# Mutating a minibinder against magnesium-dependent phosphatase-1

The target is magnesium-dependent phosphatase-1 from Tuberaceae.

Target sequence: MDPPKTLTDTHPLPKLIIFDLDFTLWPYWIDTHAIPPLRLPPPPPPPPPPPSSPLPTLLDATNTPLPLYPATLPLLAHLASASGVRLAVASRTHTPALALQALDLYNVRQYFDYLEIYPGSKTRHMHRLREKSGVEFRDMLFFDDERRNRDVCGLGVWFVLVGERGVGGGLFDRGVRGWRGGVGVAGAEEGKEVVEVVEVGLI

Starting binder sequence: NEEYEKVLDALYEAVYENPTEDLLDAIEDIYKDLKELVKDADSDDDAEELEEFADQVEDVIKFAKRRIEKAKQQ

Structure prediction before any mutation:
Amino acid sequence: MDPPKTLTDTHPLPKLIIFDLDFTLWPYWIDTHAIPPLRLPPPPPPPPPPPSSPLPTLLDATNTPLPLYPATLPLLAHLASASGVRLAVASRTHTPALALQALDLYNVRQYFDYLEIYPGSKTRHMHRLREKSGVEFRDMLFFDDERRNRDVCGLGVWFVLVGERGVGGGLFDRGVRGWRGGVGVAGAEEGKEVVEVVEVGLI
Amino acid sequence: NEEYEKVLDALYEAVYENPTEDLLDAIEDIYKDLKELVKDADSDDDAEELEEFADQVEDVIKFAKRRIEKAKQQ
């Protein structure tokens, strides 16, 4: 996957990019569709990949595949390489230990500067992220598949609704361009009123 | 609040063991009652606490719907 265009266009980026997990980074509910224990897939034929390589799919206890969305790994790799951007998870799953285990087994946990995984309104997650990171709400861009979590916009956090295909470079670019328009910096979405792009799919 | 957490744990366990439409309806009634209690709360702090609890009961409702759908697939 080519880098998202907003990572290479030399215009401003949000200081903190925040992702939900279920139906944002992976197309399943960790509390329902994953039967513990989670397991690594069978090793590939030799030569083996490096031990730190991310894995696109896990198995659950019944050998059910638990895939990431196709764009999850390339997107995270590009974001982890970008200057001036930090990454976070904000998930309200009632099975936080299992979600953390999945991130470890996918070997993607190290991409995130912050992991906020616990039940409750995502406004709590955003407050804790501000406290830990020092990033103000207006510089936070949050990707989530559930409309009710747009209540974070009341704090000044920018919200992007994730569709059925999960995260991807196109969605990421639309989110960043919407944020640019909202905060009034260069590189905004061309030809559109951008103040609403990150609240709810109104754009 | 420890009491709310115990209730939430009990609701999740009940849904896990018995993912039925009747249980879902009962939990939805609890949610509706909580939203009414938020309106009648004695203070802003009480309202905020009840609203957070109601929000987490809504998470149980979503879990129940997912469990019921999975149970239909056998």
């Amino acid at each position: 996957m080519d880098p998202p265009k907003t990572l290479t266009d030399t215009h401003p980026l949000p200081k903190l990019i925040i992702f939900d997990l279920d139906f944002t980074l992976w197309p399943y509910w960790i509390d329902t569709h994953a039967i513990p224990p989670l397991r690594l897939p069978p090793p590939p034929p030799p030569p083996p990949p490096p031990p730190s390589s991310p894995l696109p799919t896990l198995l659950d206890a019944t050998n059910t595949p638990l895939p990431l969305y196709p764009a999850t790994l390339p997107l995270l790799a590009h974001l982890a390489s970008a200057s001036g951007v930090r990454l976070a998870v904000a998930s309200r799953t009632h099975t936080p230990a299992l979600a953390l285990q999945a991130l470890d087994l996918y070997n993607v946990r190290q991409y995130f500067d912050y992991l906020e995984i616990y039940p409750g309104s995502k406004t709590r997650h955003m407050h804790r992220l501000r406290e830990k990171s020092g990033v103000e709400f207006r510089d936070m861009l949050f990707f989530d598949d559930e409309r009710r979590n747009r209540d974070v916009c009341g704090l000044g956090v920018w919200f992007v609704l994730v569709g059925e295909r999960g995260v991807g470079g196109g969605l990421f670019d639309r989110g960043v361009r919407g944020w640019r328009g909202g905060v009034g910096v260069a590189g905004a979405e061309e030809g559109k009123e951008v103040v609403e792009v990150v609240e709810v799919g109104l754009i | 609040n420890e009491e709310y957490e115990k209730v939430l744990d009990a609701l999740y366990e009940a849904v896990y063991e018995n993912p039925t439409e009747d249980l879902l309806d009962a939990i939805e009634d609890i949610y509706k009652d909580l939203k009414e209690l938020v309106k009648d709360a004695d203070s802003d702090d009480d309202a905020e606490e009840l609203e957070e609890f109601a929000d987490q009961v809504e998470d149980v409702i979503k879990f129940a719907k997912r469990r019921i759908e999975k149970a239909k697939q056998q």

All structures and binding effects described here are computed, not measured.

## Gln56 to His

Problem: What happens when binder Gln56, in helix 3, becomes His?

Solution: Computed binding goes down sharply. Gln56 rests against Pro119 and Gly120 in a target loop, whereas the mutant cannot be placed on the target with confidence. A rigid imidazole ring may fit this stretch less well than a flexible amide side chain. The starting design remains the parent sequence.

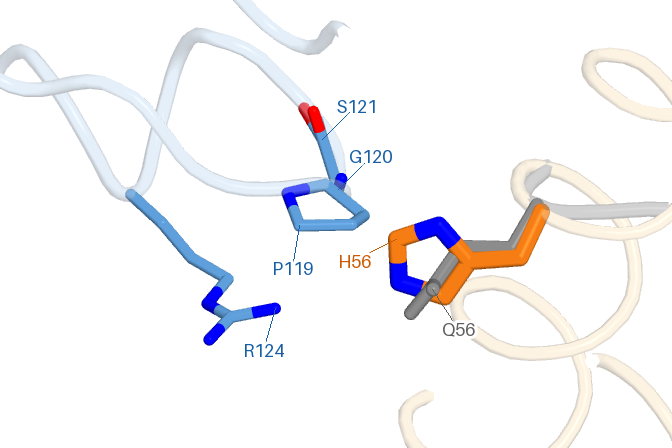
Gln56 to His overlaid on the parent pose, with the old side chain gray, the new one orange, and target Pro119, Gly120, Ser121 and Arg124 blue. Here and below, any dashes link polar atoms that lie close in one sampled model; the description keeps to bonds found in a majority of the models.

## Ala64 to Leu

Problem: How does the binder fare with Ala64 to Leu, also in helix 3?

Solution: The calculation strongly disfavors this mutant. Ala64 has no lasting contact with the target, and no reliable complex emerges with Leu, so contacts do not explain the result. The larger side chain might disturb the packing of the binder's own helices. Ala64 stays.

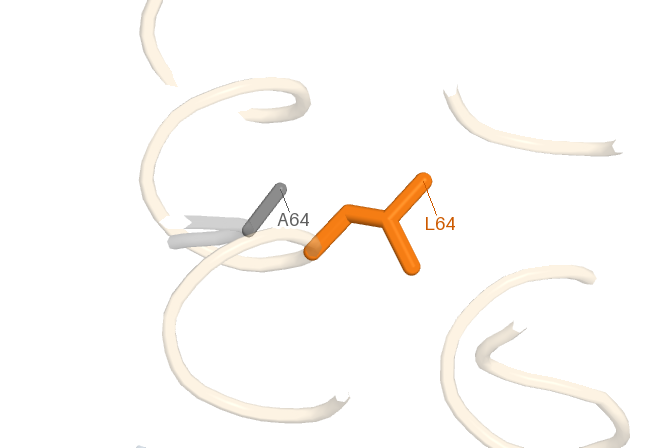
Ala64 to Leu, with no target residue near enough to draw.

## Lys62 to Phe

Problem: Lys62 to Phe trades a positive charge in binder helix 3 for an aromatic ring. What follows?

Solution: Computed binding goes up, and the mutant becomes the parent sequence. Lys62 forms a salt bridge with target Glu146 but also lies against the like-charged target Arg148. Phe gives up the bridge and keeps the packing, which suggests that relief from repulsion outweighs the lost ion pair.

Other binder residues adjust. Asp59 gains a hydrogen bond to the backbone of target Gly120, and Lys70 settles against target Thr32. Asp55 replaces Gln56 in touching Gly120, but loses its salt bridge to target Arg92 and its hydrogen bond to the target Ser121 backbone.

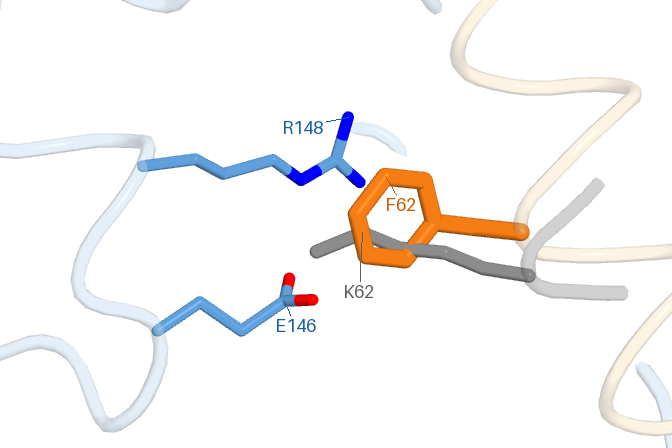
Lys62 to Phe beside target Glu146 and Arg148.

## Arg66 to Trp

Problem: What is the effect of Arg66 to Trp, a turn further along binder helix 3?

Solution: The mutant underperforms in silico by a wide margin. Arg66 lies against target Trp29 and Thr32, forms a salt bridge with Asp31 and hydrogen bonds to Thr32. With Trp, the binder's position is uncertain. An indole offers plenty of surface, but probably cannot replace the guanidinium's charge and hydrogen bonding. Arg66 is retained.

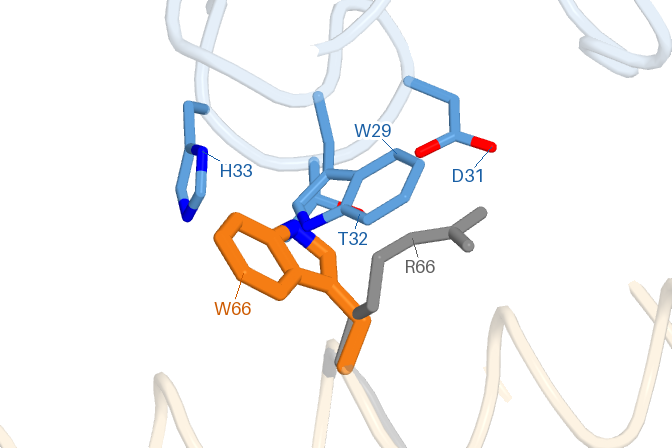
Arg66 to Trp overlaid on the parent pose, near target Trp29, Asp31, Thr32 and His33.

## Phe62 to Asn

Problem: Phe62 to Asn puts a small, neutral amide on the binder. How does it compare?

Solution: Computed binding goes down. Phe62 lies against target Arg148, which the shorter Asn hardly reaches. Since both are neutral, avoiding a positive charge seems to be only part of the ring's value, with packing supplying more. The parent sequence keeps Phe62.

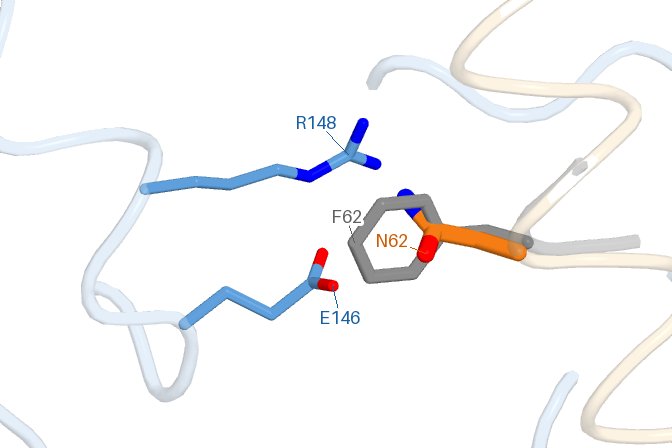
Phe62 to Asn with target Glu146 and Arg148.

## Ala26 to Val and Val60 to Ala

Problem: What comes of pairing Ala26 to Val in binder helix 2 with Val60 to Ala in helix 3?

Solution: The pair is heavily disfavored by the calculation, and neither mutation is kept. Neither position contacts the target consistently, before or after. Even so, binder Asp55 loses touch with target Gly120, binder Gln56 leaves target Pro119, and binder Lys70 loses its hydrogen bond to the target Thr32 backbone. Altered internal packing may shift helix 3, although the effects of the two mutations cannot be separated.

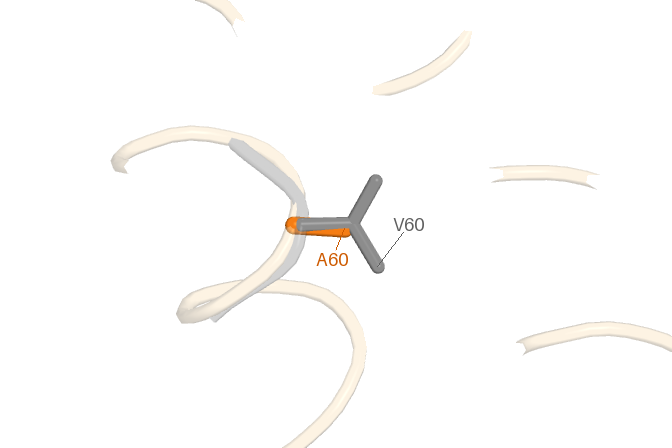
Val60 to Ala, with no target residue close enough to show.

## Phe63 to Val

Problem: Binder Phe63, in helix 3, becomes Val, another hydrophobic residue. Which way does the prediction move?

Solution: Computed binding falls steeply. The Phe ring sits against target Asp31 and His94, while the Val mutant yields no trustworthy arrangement. Val is probably too short to span those residues, and its branched beta carbon is less suited to a helix. The mutation is dropped.

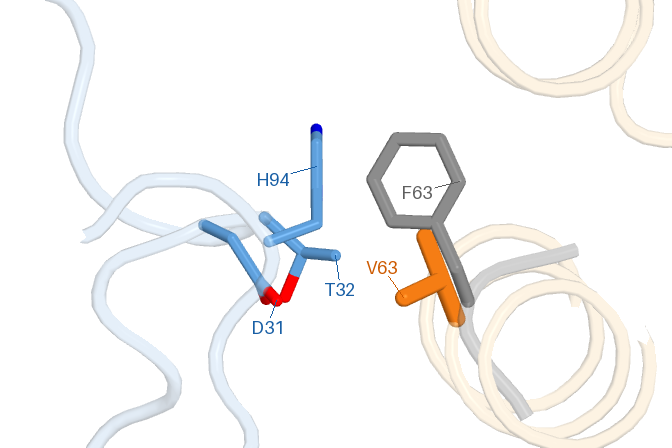
Phe63 to Val near target Asp31, Thr32 and His94.

## Glu58 to Met

Problem: What does Glu58 to Met do in binder helix 3?

Solution: This mutant underperforms the parent sequence in silico. Glu58 makes a salt bridge with target Arg148, and Met only grazes that residue. Losing the charge attraction with little packing in return is the likely cost, so Glu58 stays.

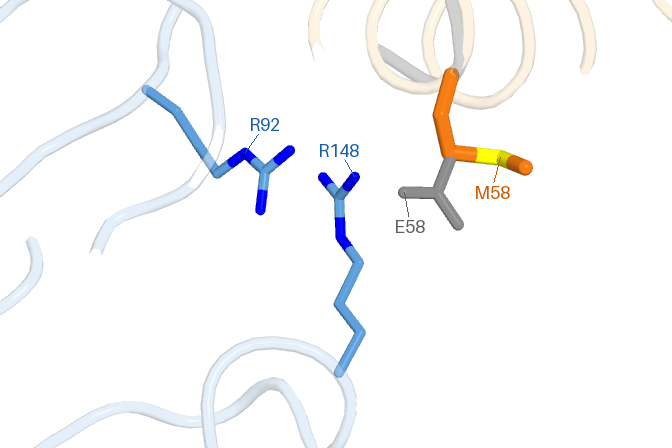
Glu58 to Met with target Arg92 and Arg148.

## Asp55 to Thr and Arg66 to Leu

Problem: How does a mutant with both Asp55 to Thr and Arg66 to Leu in binder helix 3 perform?

Solution: Computed binding goes far down, leaving the parent sequence unchanged. Asp55 touches target Gly120 and Ser121, and its backbone hydrogen bonds to target Arg92. Arg66 engages target Trp29, Asp31 and Thr32. The mutant has no dependable placement. Leu cannot form the salt bridge to Asp31, a plausible cause, but Thr55 may contribute too.

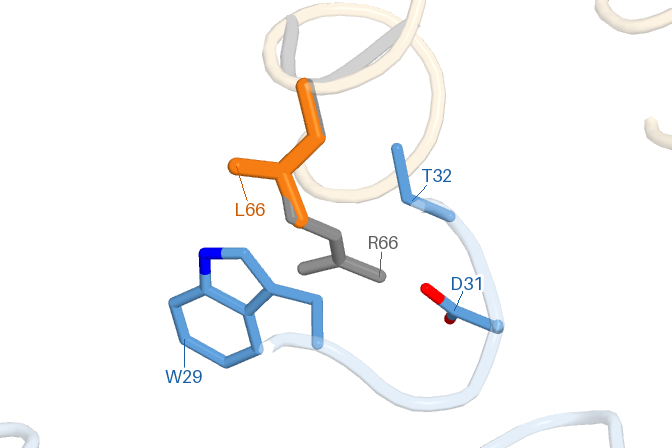
Arg66 to Leu overlaid on the parent pose, with target Trp29, Asp31 and Thr32.

## Glu28 to Lys and Phe63 to Tyr

Problem: Glu28 to Lys reverses a charge in binder helix 2, and Phe63 to Tyr adds a hydroxyl in helix 3. What is their joint effect?

Solution: The calculation favors the mutant, and both mutations enter the parent sequence. Tyr63 preserves the ring's packing against target Asp31 and His94, and binder Arg67 now touches target Thr32. Position 28 makes no sustained target contact as either Glu or Lys. Tyr may suit its polar neighbors, or Lys may help through the binder's overall charge, but neither can be credited alone.

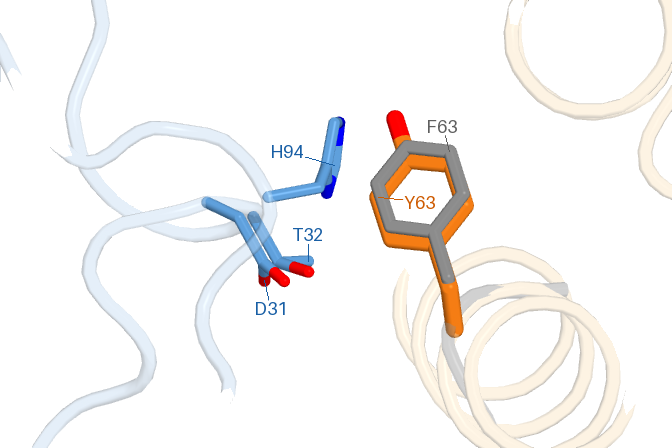
Phe63 to Tyr beside target Asp31, Thr32 and His94.

## Tyr12 to Phe

Problem: Tyr12 to Phe removes a hydroxyl from binder helix 1. What is the result?

Solution: The mutant outperforms the parent sequence in silico and replaces it. Tyr12 rests on target His94, whereas Phe reaches both His94 and Pro119. Binder Asp59 also gains packing against target Arg92 and Pro119, while binder Arg67 loses its contact with target Thr32. Without the hydroxyl, the ring may settle more easily against the nonpolar proline.

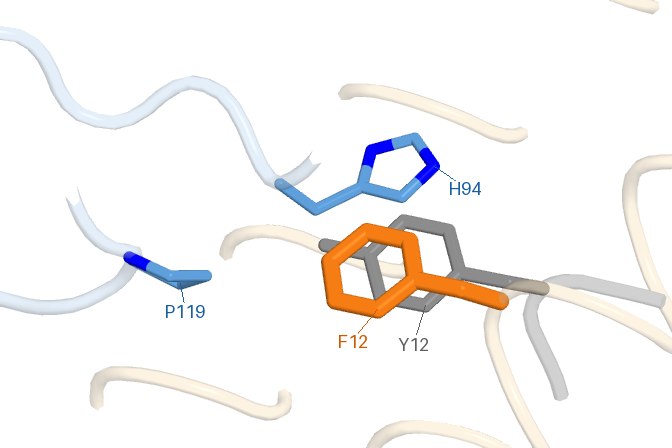
Tyr12 to Phe with target His94 and Pro119.

## Leu8 to Glu

Problem: What happens with Leu8 to Glu, a turn earlier in binder helix 1?

Solution: A large drop in computed binding follows. Leu8 leans on target Pro119, and the Glu mutant has no well-defined binding mode. A carboxylate is probably a poor partner for the proline ring, since it would shed water without gaining a countercharge. Leu8 is kept.

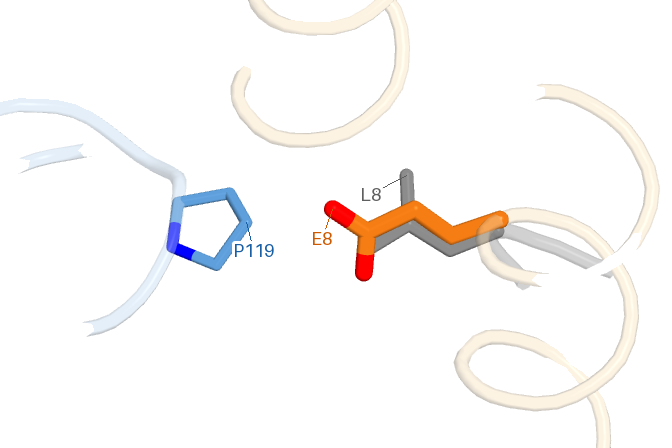
Leu8 to Glu overlaid on the parent pose, next to target Pro119.

## Arg66 to Leu

Problem: How does the binder respond to Arg66 to Leu on its own?

Solution: The mutation is strongly disfavored by the calculation and is set aside. Arg66 supplies packing on target Trp29, a salt bridge to Asp31 and a hydrogen bond to Thr32. The Leu side chain can make neither polar interaction, and no convincing complex is predicted. This mutation could therefore account for the earlier result with Asp55 to Thr, whose own effect remains unknown.

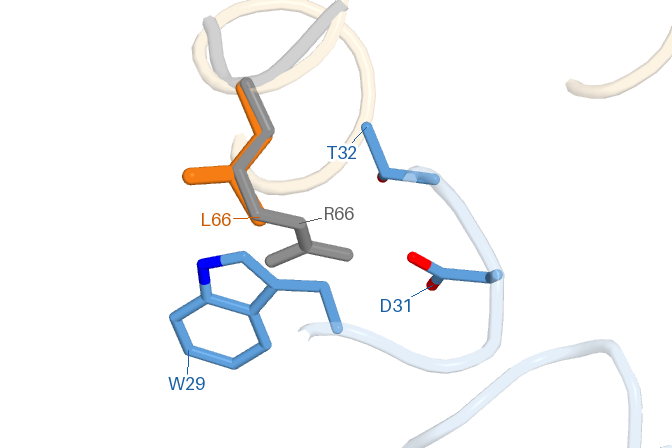
Arg66 to Leu laid over the parent pose, beside target Trp29, Asp31 and Thr32.

## Phe12 to Tyr and Asp59 to Glu

Problem: Phe12 to Tyr restores the binder's helix 1 hydroxyl, while Asp59 to Glu lengthens an acid in helix 3. How does the pair fare?

Solution: It underperforms severely in silico and is not carried forward. Phe12 contacts target His94 and Pro119. Asp59 forms salt bridges with target Arg92 and Arg148, hydrogen bonds to the Gly120 backbone, and fits against Arg92 and Pro119. The mutant cannot be positioned reliably. Because the previous parent sequence held a defined pose with Tyr12, Glu59 is the likelier cause, perhaps because its extra methylene pushes the carboxylate out of this network.

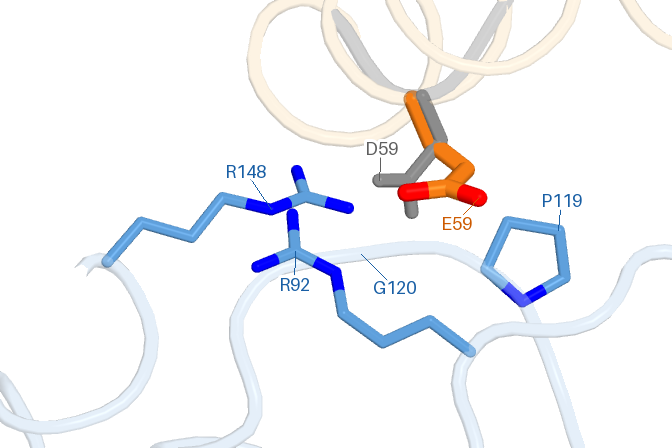
Asp59 to Glu overlaid on the parent pose, among target Arg92, Pro119, Gly120 and Arg148.

## Phe62 to Glu

Problem: Phe62 to Glu gives binder helix 3 another negative charge. What does the calculation show?

Solution: Computed binding is essentially unchanged, and Phe62 stays. Glu makes only glancing contact with target Arg148, where Phe lies against it. Asn also loses this packing and is disfavored, so longer-range attraction between Glu and the arginine may make up the difference.

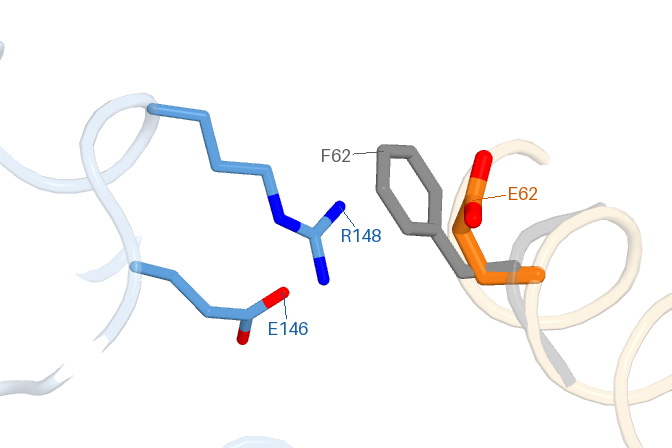
Phe62 to Glu near target Glu146 and Arg148.

## Phe62 to Arg and Arg66 to Tyr

Problem: Phe62 to Arg and Arg66 to Tyr exchange the places of a ring and a positive charge on the binder. What follows?

Solution: Computed binding goes down greatly, and neither mutation is adopted. In the parent sequence, Phe62 meets target Arg148, and Arg66 meets target Trp29, Asp31 and Thr32. The mutant's pose is too uncertain to assign contacts. Arg62 may bring back repulsion with Arg148, and Tyr66 cannot form a salt bridge with Asp31, but their shares are unresolved.

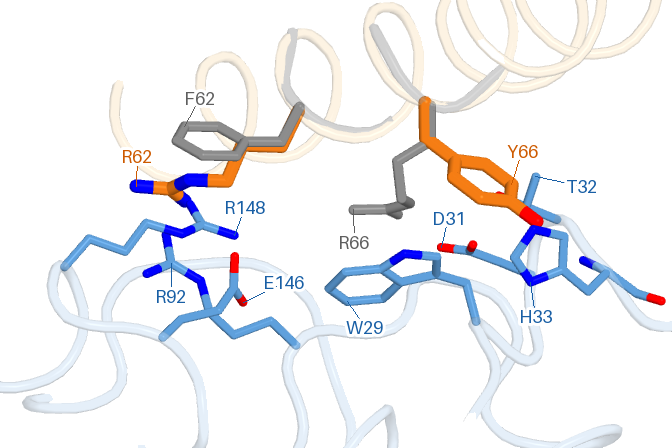
Phe62 to Arg and Arg66 to Tyr overlaid on the parent pose, with target residues including Trp29, Asp31, Thr32, Glu146 and Arg148.

## Asp59 to Asn

Problem: Binder Asp59 becomes Asn, similar in size but uncharged. How does the mutant compare?

Solution: The calculation disfavors it by a large margin, so Asp59 remains. Asn could in principle keep the hydrogen bond to the target Gly120 backbone, but not the salt bridges to target Arg92 and Arg148, and the mutant finds no reliable placement. Together with the Glu59 result, this suggests that both charge and length matter.

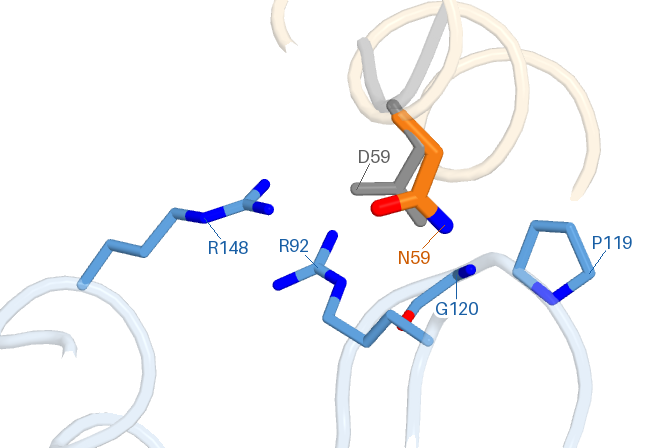
Asp59 to Asn overlaid on the parent pose, with target Arg92, Pro119, Gly120 and Arg148.

## What this target wants from a binder

The best design overall carries Tyr12 to Phe, Glu28 to Lys, Lys62 to Phe and Phe63 to Tyr. It far outperforms the starting design in silico, and its interface is predicted with confidence.

Final binder sequence: NEEYEKVLDALFEAVYENPTEDLLDAIKDIYKDLKELVKDADSDDDAEELEEFADQVEDVIFYAKRRIEKAKQQ

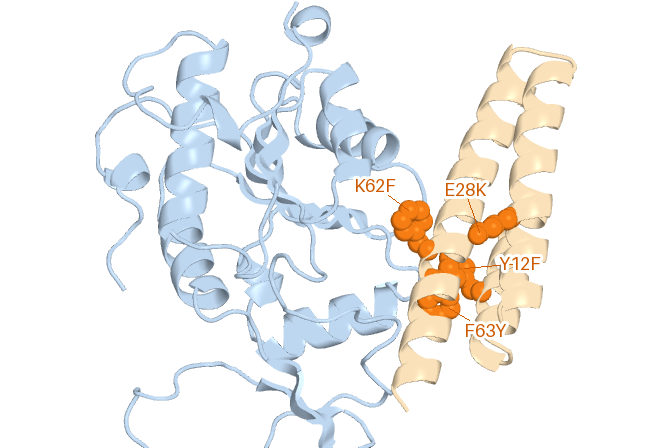
The whole final complex, with the target pale blue, the binder pale orange and side chains that differ from the start as orange spheres.

The predictions favor precisely placed charges on binder helix 3. Position 59 calls for Asp, a short acid that joins target Arg92, Arg148 and the Gly120 backbone. Position 66 calls for Arg, facing target Trp29, Asp31 and Thr32. In support, binder Glu52 pairs with target Arg124, binder Asp55 and Gln56 line the target loop from Pro119 to Ser121, and binder Lys70 holds target Thr32. Glu is preferred to Met at binder position 58, although its salt bridge is not among the final contacts.

Around these charges, the predictions favor rings and nonpolar packing: binder Leu8 and Phe12 against target Pro119, with Phe12 also reaching target His94, and an aromatic residue at binder position 63 against target Asp31 and His94. At binder position 62, Phe and Glu serve about equally beside target Arg148.

The calculations argue against a positive charge or a small neutral amide at binder position 62, an acid at 8, His at 56, a small branched side chain at 63, a longer or neutral residue at 59, and aromatic or aliphatic replacements for Arg66. They also suggest caution in resizing binder Ala26, Val60 and Ala64, which make no consistent target contact but may hold the binding helices in place.